# Mutations at the interface between a minibinder and a Xenorhabdus DUF596 protein

Target, a DUF596 domain-containing protein from Xenorhabdus: MLFSESQYKLFLEGLEGCSPSLVWAAMEAKSFGKPDFSYKDKQDYFLEFLELLLKNGRIKLAKHGEFLAGTIDEQLTRFRVAFPETEEELYDGLWFVFEECPGGIVWILESGELYWT

Starting minibinder, 71 residues: LTDEWRRFRVYATITRRSADGYDPRRDPVVRRLARFWHALGTEATEITAEVVRVDPDAVWFRVTFDFELIQ

Here is the predicted structure of the unmutated complex.
Amino acid sequence: MLFSESQYKLFLEGLEGCSPSLVWAAMEAKSFGKPDFSYKDKQDYFLEFLELLLKNGRIKLAKHGEFLAGTIDEQLTRFRVAFPETEEELYDGLWFVFEECPGGIVWILESGELYWT
Amino acid sequence: LTDEWRRFRVYATITRRSADGYDPRRDPVVRRLARFWHALGTEATEITAEVVRVDPDAVWFRVTFDFELIQ
């Protein structure tokens, strides 16, 4: 587990409603106190945060107006495979809008309302 | 920690309906992110935005945060 329970709650509180690009931006070395923080590390933290959000029923992932099929693990594997080889190819987060990105985040608010990013 | 570690830059892509009068420092989403980082012990010293893509119904900004450790 990369996230402690307290870190997860802090990130959830701060990032609820954010698009994938904004969630990605939060996965920085300074957020975790780790001066050696690679593109691979950012991917690992990003995907674990999505995994926790999915497992806790706080989000769903969707593309073209449809929720992604498959188990949580299958959905996250699609992201891991789809990430470009270099961080530069993410264009500072614009990549999350591209067709190559498997999905976007749909937040499930406490009211039960869906917030499409 | 070095001076380089005390300061860092973050980029985020944000979509809005128009570029007219856009000020990232007044954007509620940008302010929420700044508060998030502040809770982690960093302060945004500068926040800027530039248009990186224009679609028929959307304008995409790259927002740049310059952060510094509070302590």

The site combined a largely nonpolar helical surface of the target (Leu10, Phe11, Gly14, Leu22, Ala25, Ala26), bordered by Glu13, Glu16, Glu28 and Lys30, with a patch running from Asp92 to Phe98. The binder addressed the helical surface with its helix, first strand and a loop, and the second patch with its strands.

All structures and changes in binding were computed, not measured. Each round mutated the reference, meaning the best design up to that point, and was compared with it.

## The binder's helix and flanking loop

In round 1, p.Arg32Asn was annotated as affinity-neutral in the prediction. Binder Arg32, on the helix, had hydrogen-bonded to the backbone of target Glu13, Gly14 and Glu16 and rested against Glu16. The shorter asparagine kept only the bond to Gly14, suggesting that arginine's wider network added little net benefit. The starting design remained the reference.

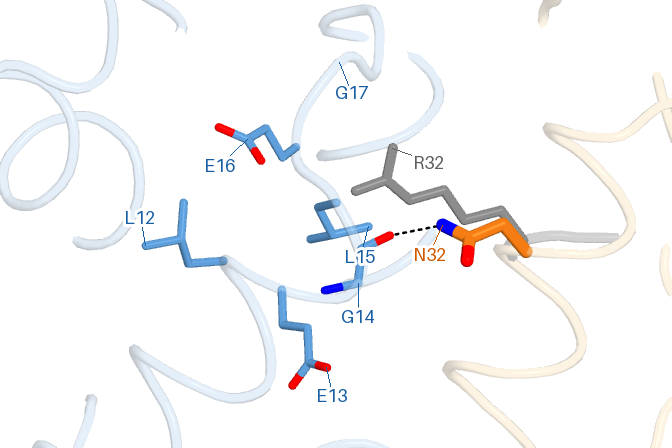
The p.Arg32Asn site beside target Glu13, Gly14 and Glu16, with the old side chain in gray, the new one in orange and target residues in blue. The close-ups each come from a single predicted structure, whose polar contacts are dashed; the discussion ignores those that don't recur across predictions.

According to the model, p.Trp5Val with p.Leu40Val (round 2) likely diminished binding. In the binder's loop, Trp5 had lain against target Ala29, Lys30, Gly33, Lys34 and Pro35, with a backbone hydrogen bond to Lys30, while helix residue Leu40 met target Leu10 and Ser31. The variant could not be placed reliably and was dropped. Valine shortened both side chains, but the loss could not be assigned to either.

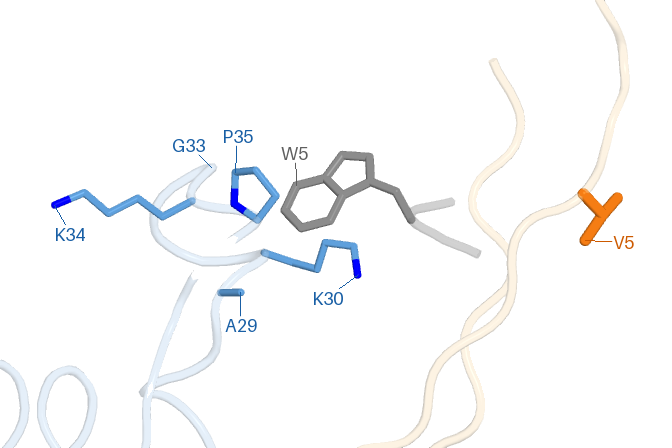
The p.Trp5Val site, overlaid on the reference pose, with target Ala29, Lys30 and Gly33 to Pro35.

The predicted takeaway for p.Phe36Glu (round 3) was that binding deteriorated sharply. Binder Phe36 had projected from the helix onto target Phe11, Gly14 and Ala26, where small residues leave room for a ring. No dependable complex emerged with glutamate, and it was rejected. The mutation probably removed valuable nonpolar contact and placed a charge where nothing could compensate for its burial.

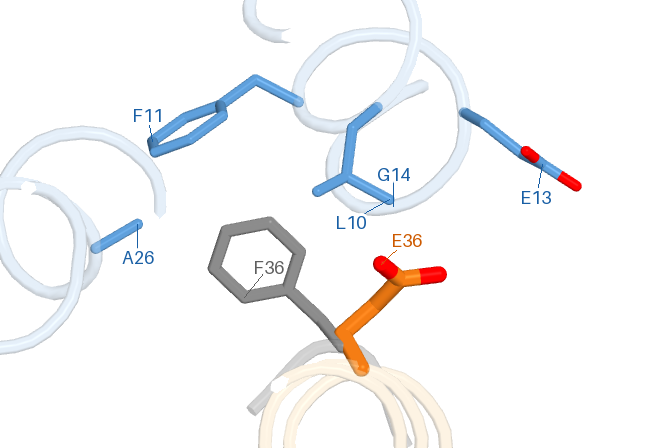
The p.Phe36Glu site, superposed on the reference pose, near target Phe11, Gly14 and Ala26.

The variant with p.Arg7Pro and p.Leu33Asp (round 4) showed much poorer predicted binding and was set aside. Binder Arg7, in the first strand, had only grazed target Lys30, whereas helix residue Leu33 sat against target Leu22. The new binding geometry was uncertain. Proline can disrupt a strand, and aspartate is a poor neighbor for leucine, so either or both could have been responsible.

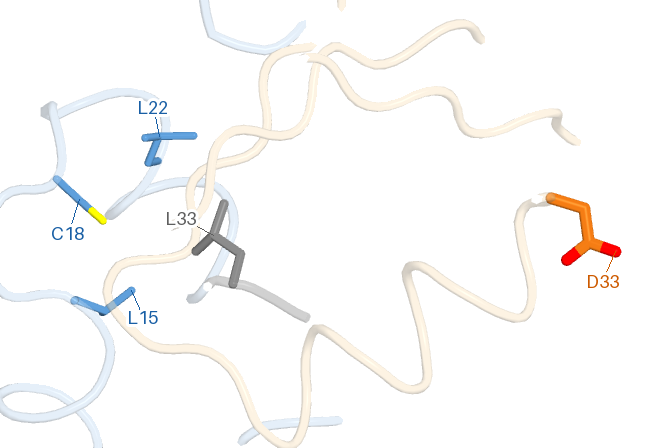
The p.Leu33Asp site, laid onto the reference pose, with target Leu15, Cys18 and Leu22.

Benchmarked against the reference, the p.Trp37Val variant (round 5) ranked far lower for predicted binding. Trp37, on the binder's helix, had covered target Ala26 and Glu28. The variant lacked a well-defined pose and was not kept. Hydrophobicity alone was apparently insufficient, since valine has much less reach than the indole ring and is also less suited to a helix.

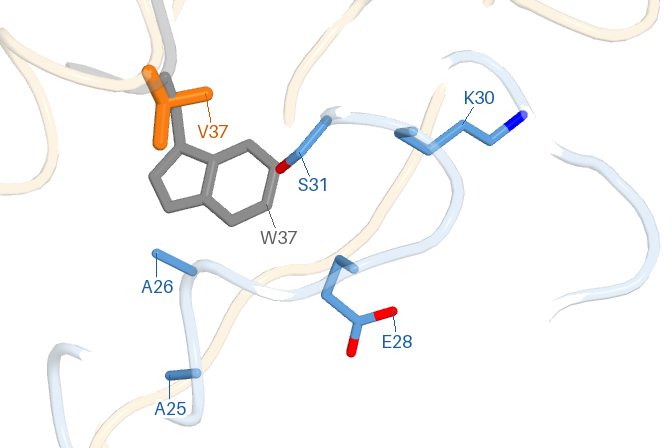
The p.Trp37Val site with target Ala26, Glu28, Lys30 and Ser31.

Next to the reference, the variant with p.Thr13Arg, p.Ile14Val and p.Phe36Leu (round 6) was predicted to bind worse. Binder Thr13, in the first strand, had made a backbone hydrogen bond to target Ser21, bonded to the backbone of Asp92 and Leu94, and touched Gly93 and Leu94. Binder Ile14 had leaned on target Leu22, and binder Phe36 on the surface around target Phe11. The new contacts were unresolved, and the added charge could not be separated from the trimmed nonpolar side chains. None was retained.

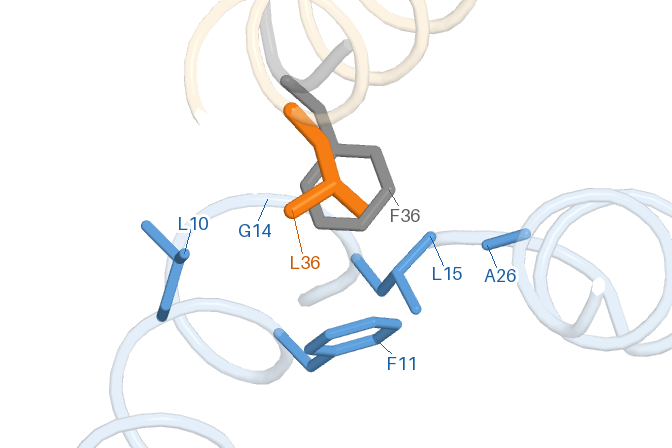
The p.Phe36Leu site with target Phe11, Gly14, Leu15 and Ala26.

The computed annotation for p.Phe36Pro (round 7) was strongly affinity-reducing. Proline removed the binder's ring from target Phe11, Gly14 and Ala26 and, lacking an amide hydrogen, may also have distorted the helix. The model could not settle on a complex, and the reference stood. Together with the glutamate result, this pointed to Phe36 as an anchor.

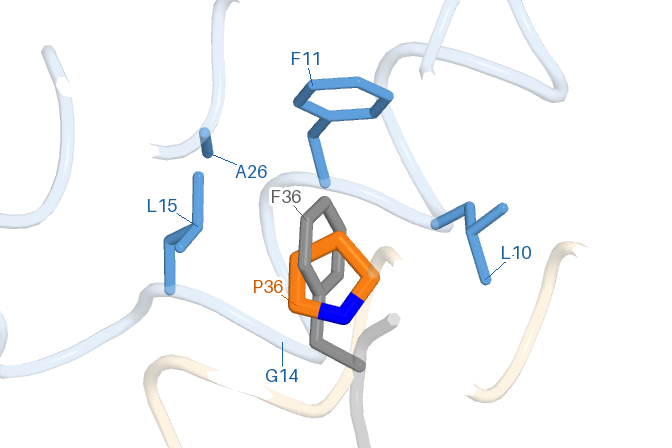
The p.Phe36Pro site, overlaid on the reference pose, with target Phe11, Gly14 and Ala26.

## The binder's sheet and the target's Asp92 loop

From what the model indicated, p.Val10Glu (round 8) likely diminished binding. Val10, in the binder's first strand, had contacted target Ala25 and Glu28. Glutamate would plausibly bring like charges together and spoil a small nonpolar contact, although no reliable pose was available to confirm this. Valine was kept.

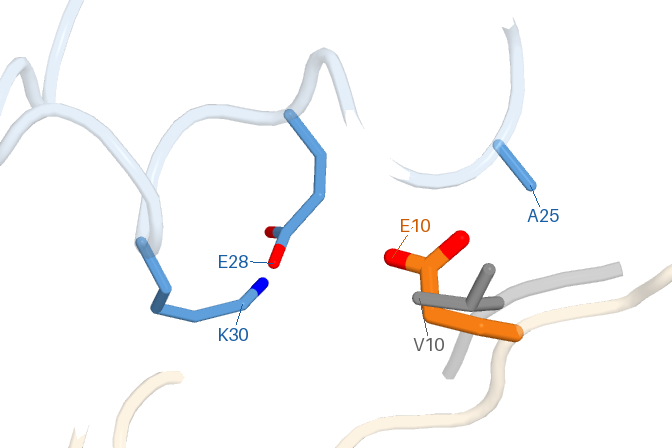
The p.Val10Glu site with target Ala25, Glu28 and Lys30.

For p.Thr13Lys (round 9), the takeaway was that predicted binding deteriorated. Binder Thr13 had fitted closely against target Ser21 and the Asp92 to Leu94 segment. Lysine might seem a natural partner for Asp92, but the variant could not be positioned with confidence and was discarded. A long, charged side chain probably suited the space beside target Gly93 and Leu94 poorly.

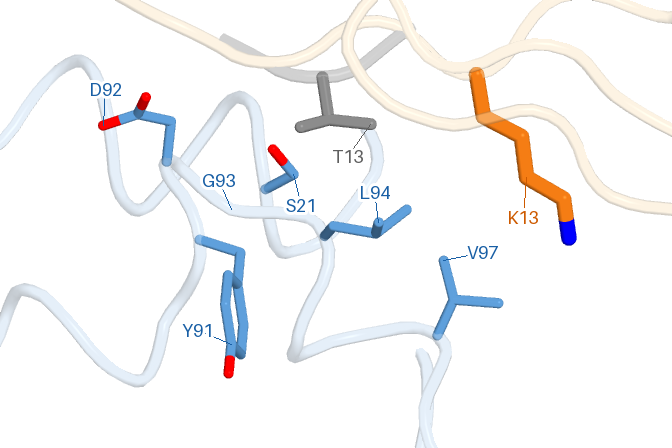
The p.Thr13Lys site, superposed on the reference pose, with target Ser21 and Asp92 to Leu94.

The variant combining p.Phe8Asp, p.Thr13Tyr and p.Trp37Gln (round 10) showed poorer modelled binding and was not pursued. Binder Phe8, in the first strand, had lain against target Lys30, and binder Trp37 against target Ala26 and Glu28. Both rings gave way to polar groups, while a bulky ring replaced the threonine facing target Gly93 and Leu94. The resulting arrangement was uncertain, and any of these mutations could have contributed.

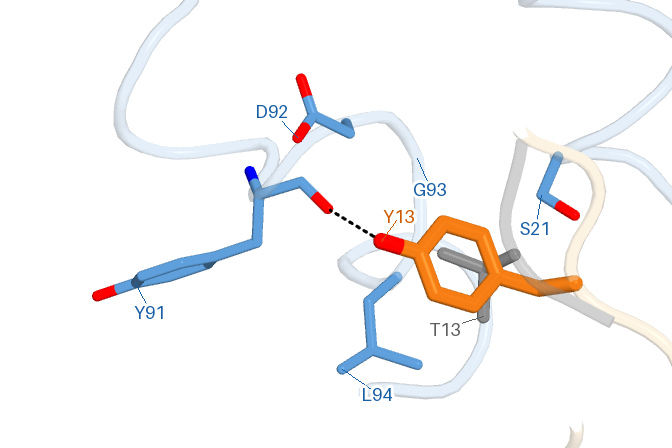
The p.Thr13Tyr site with target Ser21 and Tyr91 to Leu94.

Against the reference, the variant with p.Tyr11Leu, p.Ala12Glu and p.Arg62Leu (round 11) ranked lower for predicted binding. Binder Tyr11 and third-strand Arg62 had both contacted target Asp92, the arginine through a salt bridge. Binder Ala12 had lightly brushed target Ser21, Leu22, Ala25 and Asp92. Glutamate there may have been crowded or repelled, but no trustworthy pose emerged and no mutation was isolated. The reference was unchanged.

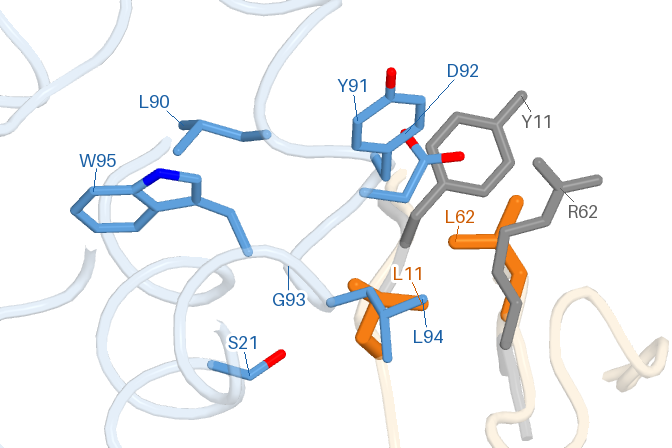
The p.Tyr11Leu and p.Arg62Leu sites, laid onto the reference pose, with target Ser21 and Leu90 to Trp95.

The p.Arg62Asp variant (round 12) was expected to bind about as well as the reference. Binder Asp62 still touched target Asp92, but the salt bridge became a close pairing of like charges. The contacts did not explain this tolerance, although solvent-exposed ion pairs often contribute little. Arg62 stayed.

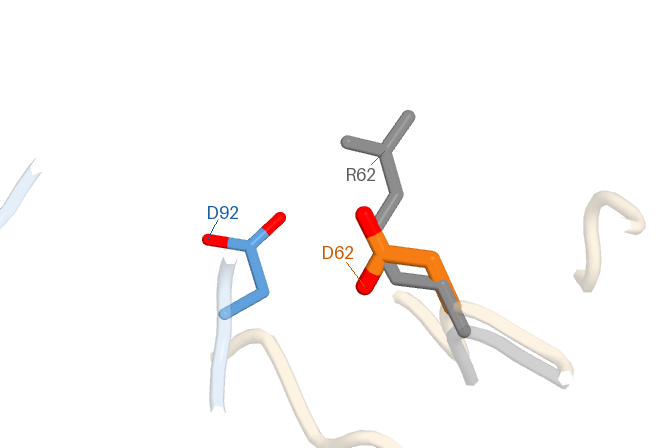
The p.Arg62Asp site opposite target Asp92.

In round 13, p.Thr13Ile was annotated as affinity-enhancing in the prediction and entered the reference. Binder Ile13 kept the backbone hydrogen bond to target Ser21, gave up threonine's bonds to the Asp92 and Leu94 backbone, and nestled against Asp92, Gly93 and Leu94. Elsewhere, binder Leu40 gained contact with target Phe11, and binder Leu33 lost target Leu22. Isoleucine is beta-branched like threonine, so the position seemed to favor that shape with more nonpolar surface, consistent with the lower ranking of the lysine, arginine and tyrosine variants.

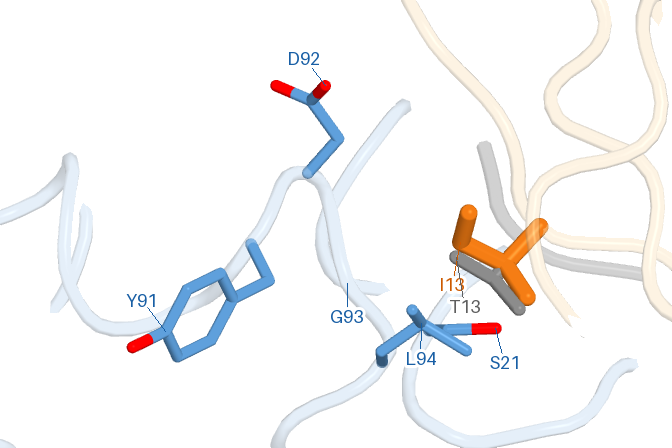
The p.Thr13Ile site with target Ser21, Asp92, Gly93 and Leu94.

## The helix face and the rim of the site

By the model's account, p.Arg32Lys with p.Thr42Trp (round 14) likely enhanced binding greatly. In the reference, binder Arg32 had hydrogen-bonded only to the backbone of target Glu16. Lys32 bonded to the backbone of Glu13, Gly14 and Glu16 and lay along Leu15. In the binder's second strand, Thr42 had made no persistent contact, whereas Trp42 rested on target Lys30 and bonded to its backbone.

These additions apparently outweighed the contacts lost between binder Val10 and target Glu28 and between binder Leu40 and target Phe11. An ammonium group suits backbone carbonyls, and an indole can cover a lysine's aliphatic stem, but the share of each mutation was unknown. Both were carried forward.

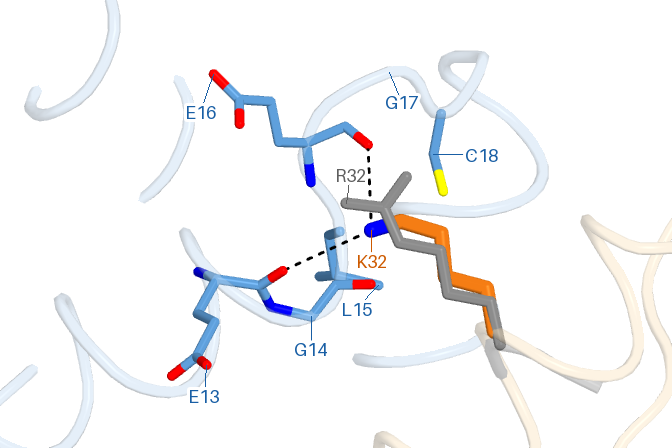
The p.Arg32Lys site with target Glu13 to Cys18.

The takeaway for p.Phe8Asp with p.Phe36Leu (round 15) was a steep deterioration in predicted binding. Binder Phe8 had touched target Glu28 and Lys30, while Asp8 kept only Lys30 and formed a salt bridge with it. Binder Leu36 retained target Phe11 and Leu15 and reached Leu10, but lost Gly14 and Ala26. Binder Val10 and Ile14 regained target Glu28 and Leu22, respectively, and binder Lys32 exchanged its hydrogen bond to target Gly14 for simple contact. The salt bridge seemingly could not offset the loss of the rings, and both phenylalanines were retained.

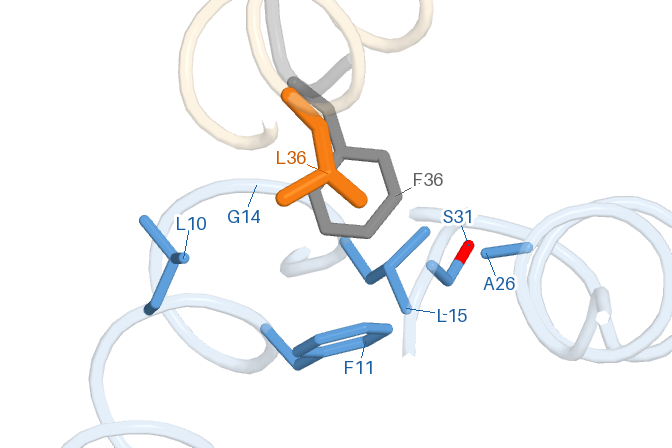
The p.Phe36Leu site among target Leu10, Phe11, Gly14, Leu15 and Ala26.

The variant with p.Trp5Glu, p.Val29Gly and p.Trp60His (round 16) showed better predicted binding and became the reference. Binder Trp5 had by then contacted only target Pro35, and Glu5 merely skimmed Lys30. Position 29, on the binder's helix, was marginal to target Leu22 before and after, and third-strand His60 met target Leu94 and Val97 as tryptophan had.

Farther away, binder Ala12 and Ile14 gained contact with target Leu22, and binder Lys32 touched target Glu16 instead of bonding to its backbone. Binder Phe36 lost target Gly14, and binder Trp42 lost its hydrogen bond to target Lys30. The mutated residues' own contacts did not explain the gain, which may have reflected a small reseating of the binder.

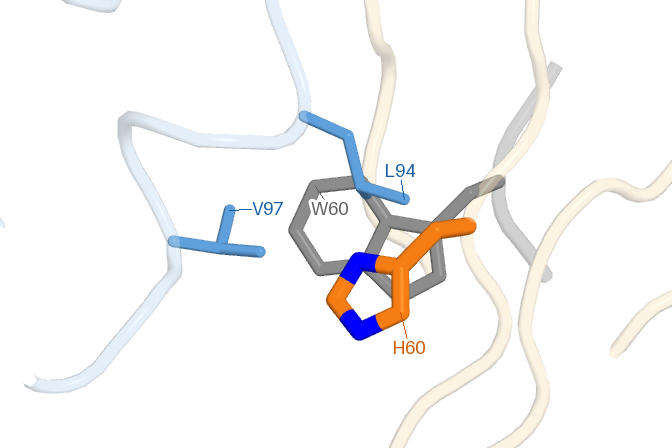
The p.Trp60His site with target Leu94 and Val97.

Benchmarked against the reference, the p.Leu33Val variant (round 17) ranked about equally for computed binding and was not adopted. Binder Leu33 had touched target Leu22 and Ala25, and valine kept only Leu22. Binder Lys32 shifted a hydrogen bond from the backbone of target Glu13 to that of Glu16, and binder Arg53 lost target Phe98. A smaller nonpolar side chain appeared sufficient at this helix position.

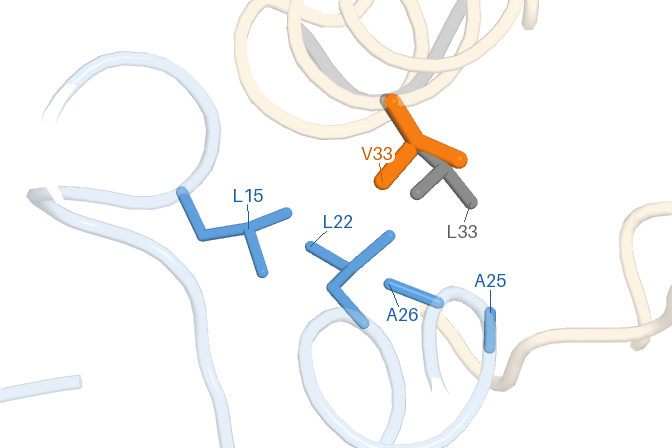
The p.Leu33Val site with target Leu15, Leu22, Ala25 and Ala26.

Next to the reference, the variant with p.Arg53His and p.His60Asn (round 18) was predicted to bind about equally well. Binder Arg53, in the second strand, had contacted target Leu94 and Phe98, and binder His60 had contacted target Leu94 and Val97. Both replacements kept only Leu94, suggesting that the outer contacts contributed little. The reference was retained.

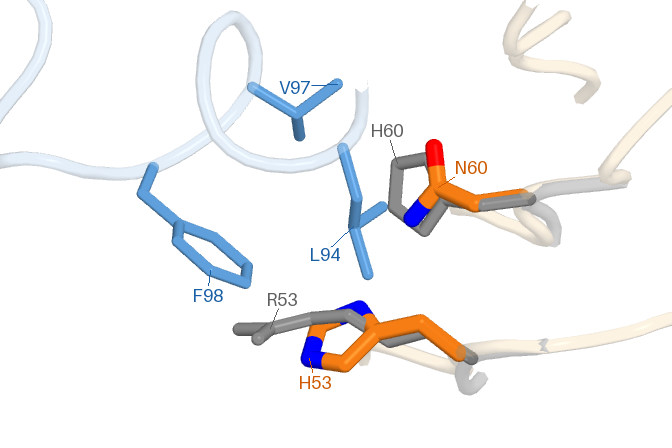
The p.Arg53His and p.His60Asn sites with target Leu94, Val97 and Phe98.

## The assembled interface

The best design overall came from round 16. It carried p.Trp5Glu, p.Thr13Ile, p.Val29Gly, p.Arg32Lys, p.Thr42Trp and p.Trp60His, had a confidently modelled interface, and ranked far above the start for predicted binding.

Final sequence: LTDEERRFRVYAIITRRSADGYDPRRDPGVRKLARFWHALGWEATEITAEVVRVDPDAVHFRVTFDFELIQ

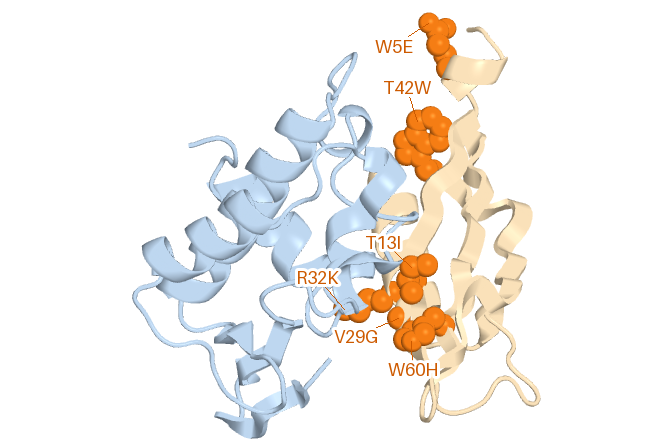
The whole final complex, with the target in pale blue, the binder in pale orange and the side chains that differ from the start as orange spheres.

The predictions favored large aromatic side chains at binder positions 36 and 37, over the target surface around Phe11, Leu15 and Ala26, and a branched nonpolar residue at position 13, against target Asp92 to Leu94. Nonpolar binder residues 10, 12, 14 and 33 covered target Leu22 and Ala25. At the rim, binder Lys32 beside the target's Glu13 to Glu16 backbone and binder Trp42 on target Lys30 were strongly favored as a pair. Binder positions 53, 60 and 62 tolerated the polar replacements tried, and Trp5 was dispensable in the combination that replaced it with glutamate.

The predictions disfavored glutamate at binder position 10 or 36, lysine at 13, proline at 36 and valine at 37. Aspartate at 8 or 33 and leucine at 36 appeared only in lower-ranked combinations, so the evidence against each was less direct. Overall, the modelled target rewarded well-fitted nonpolar contact more consistently than salt bridges.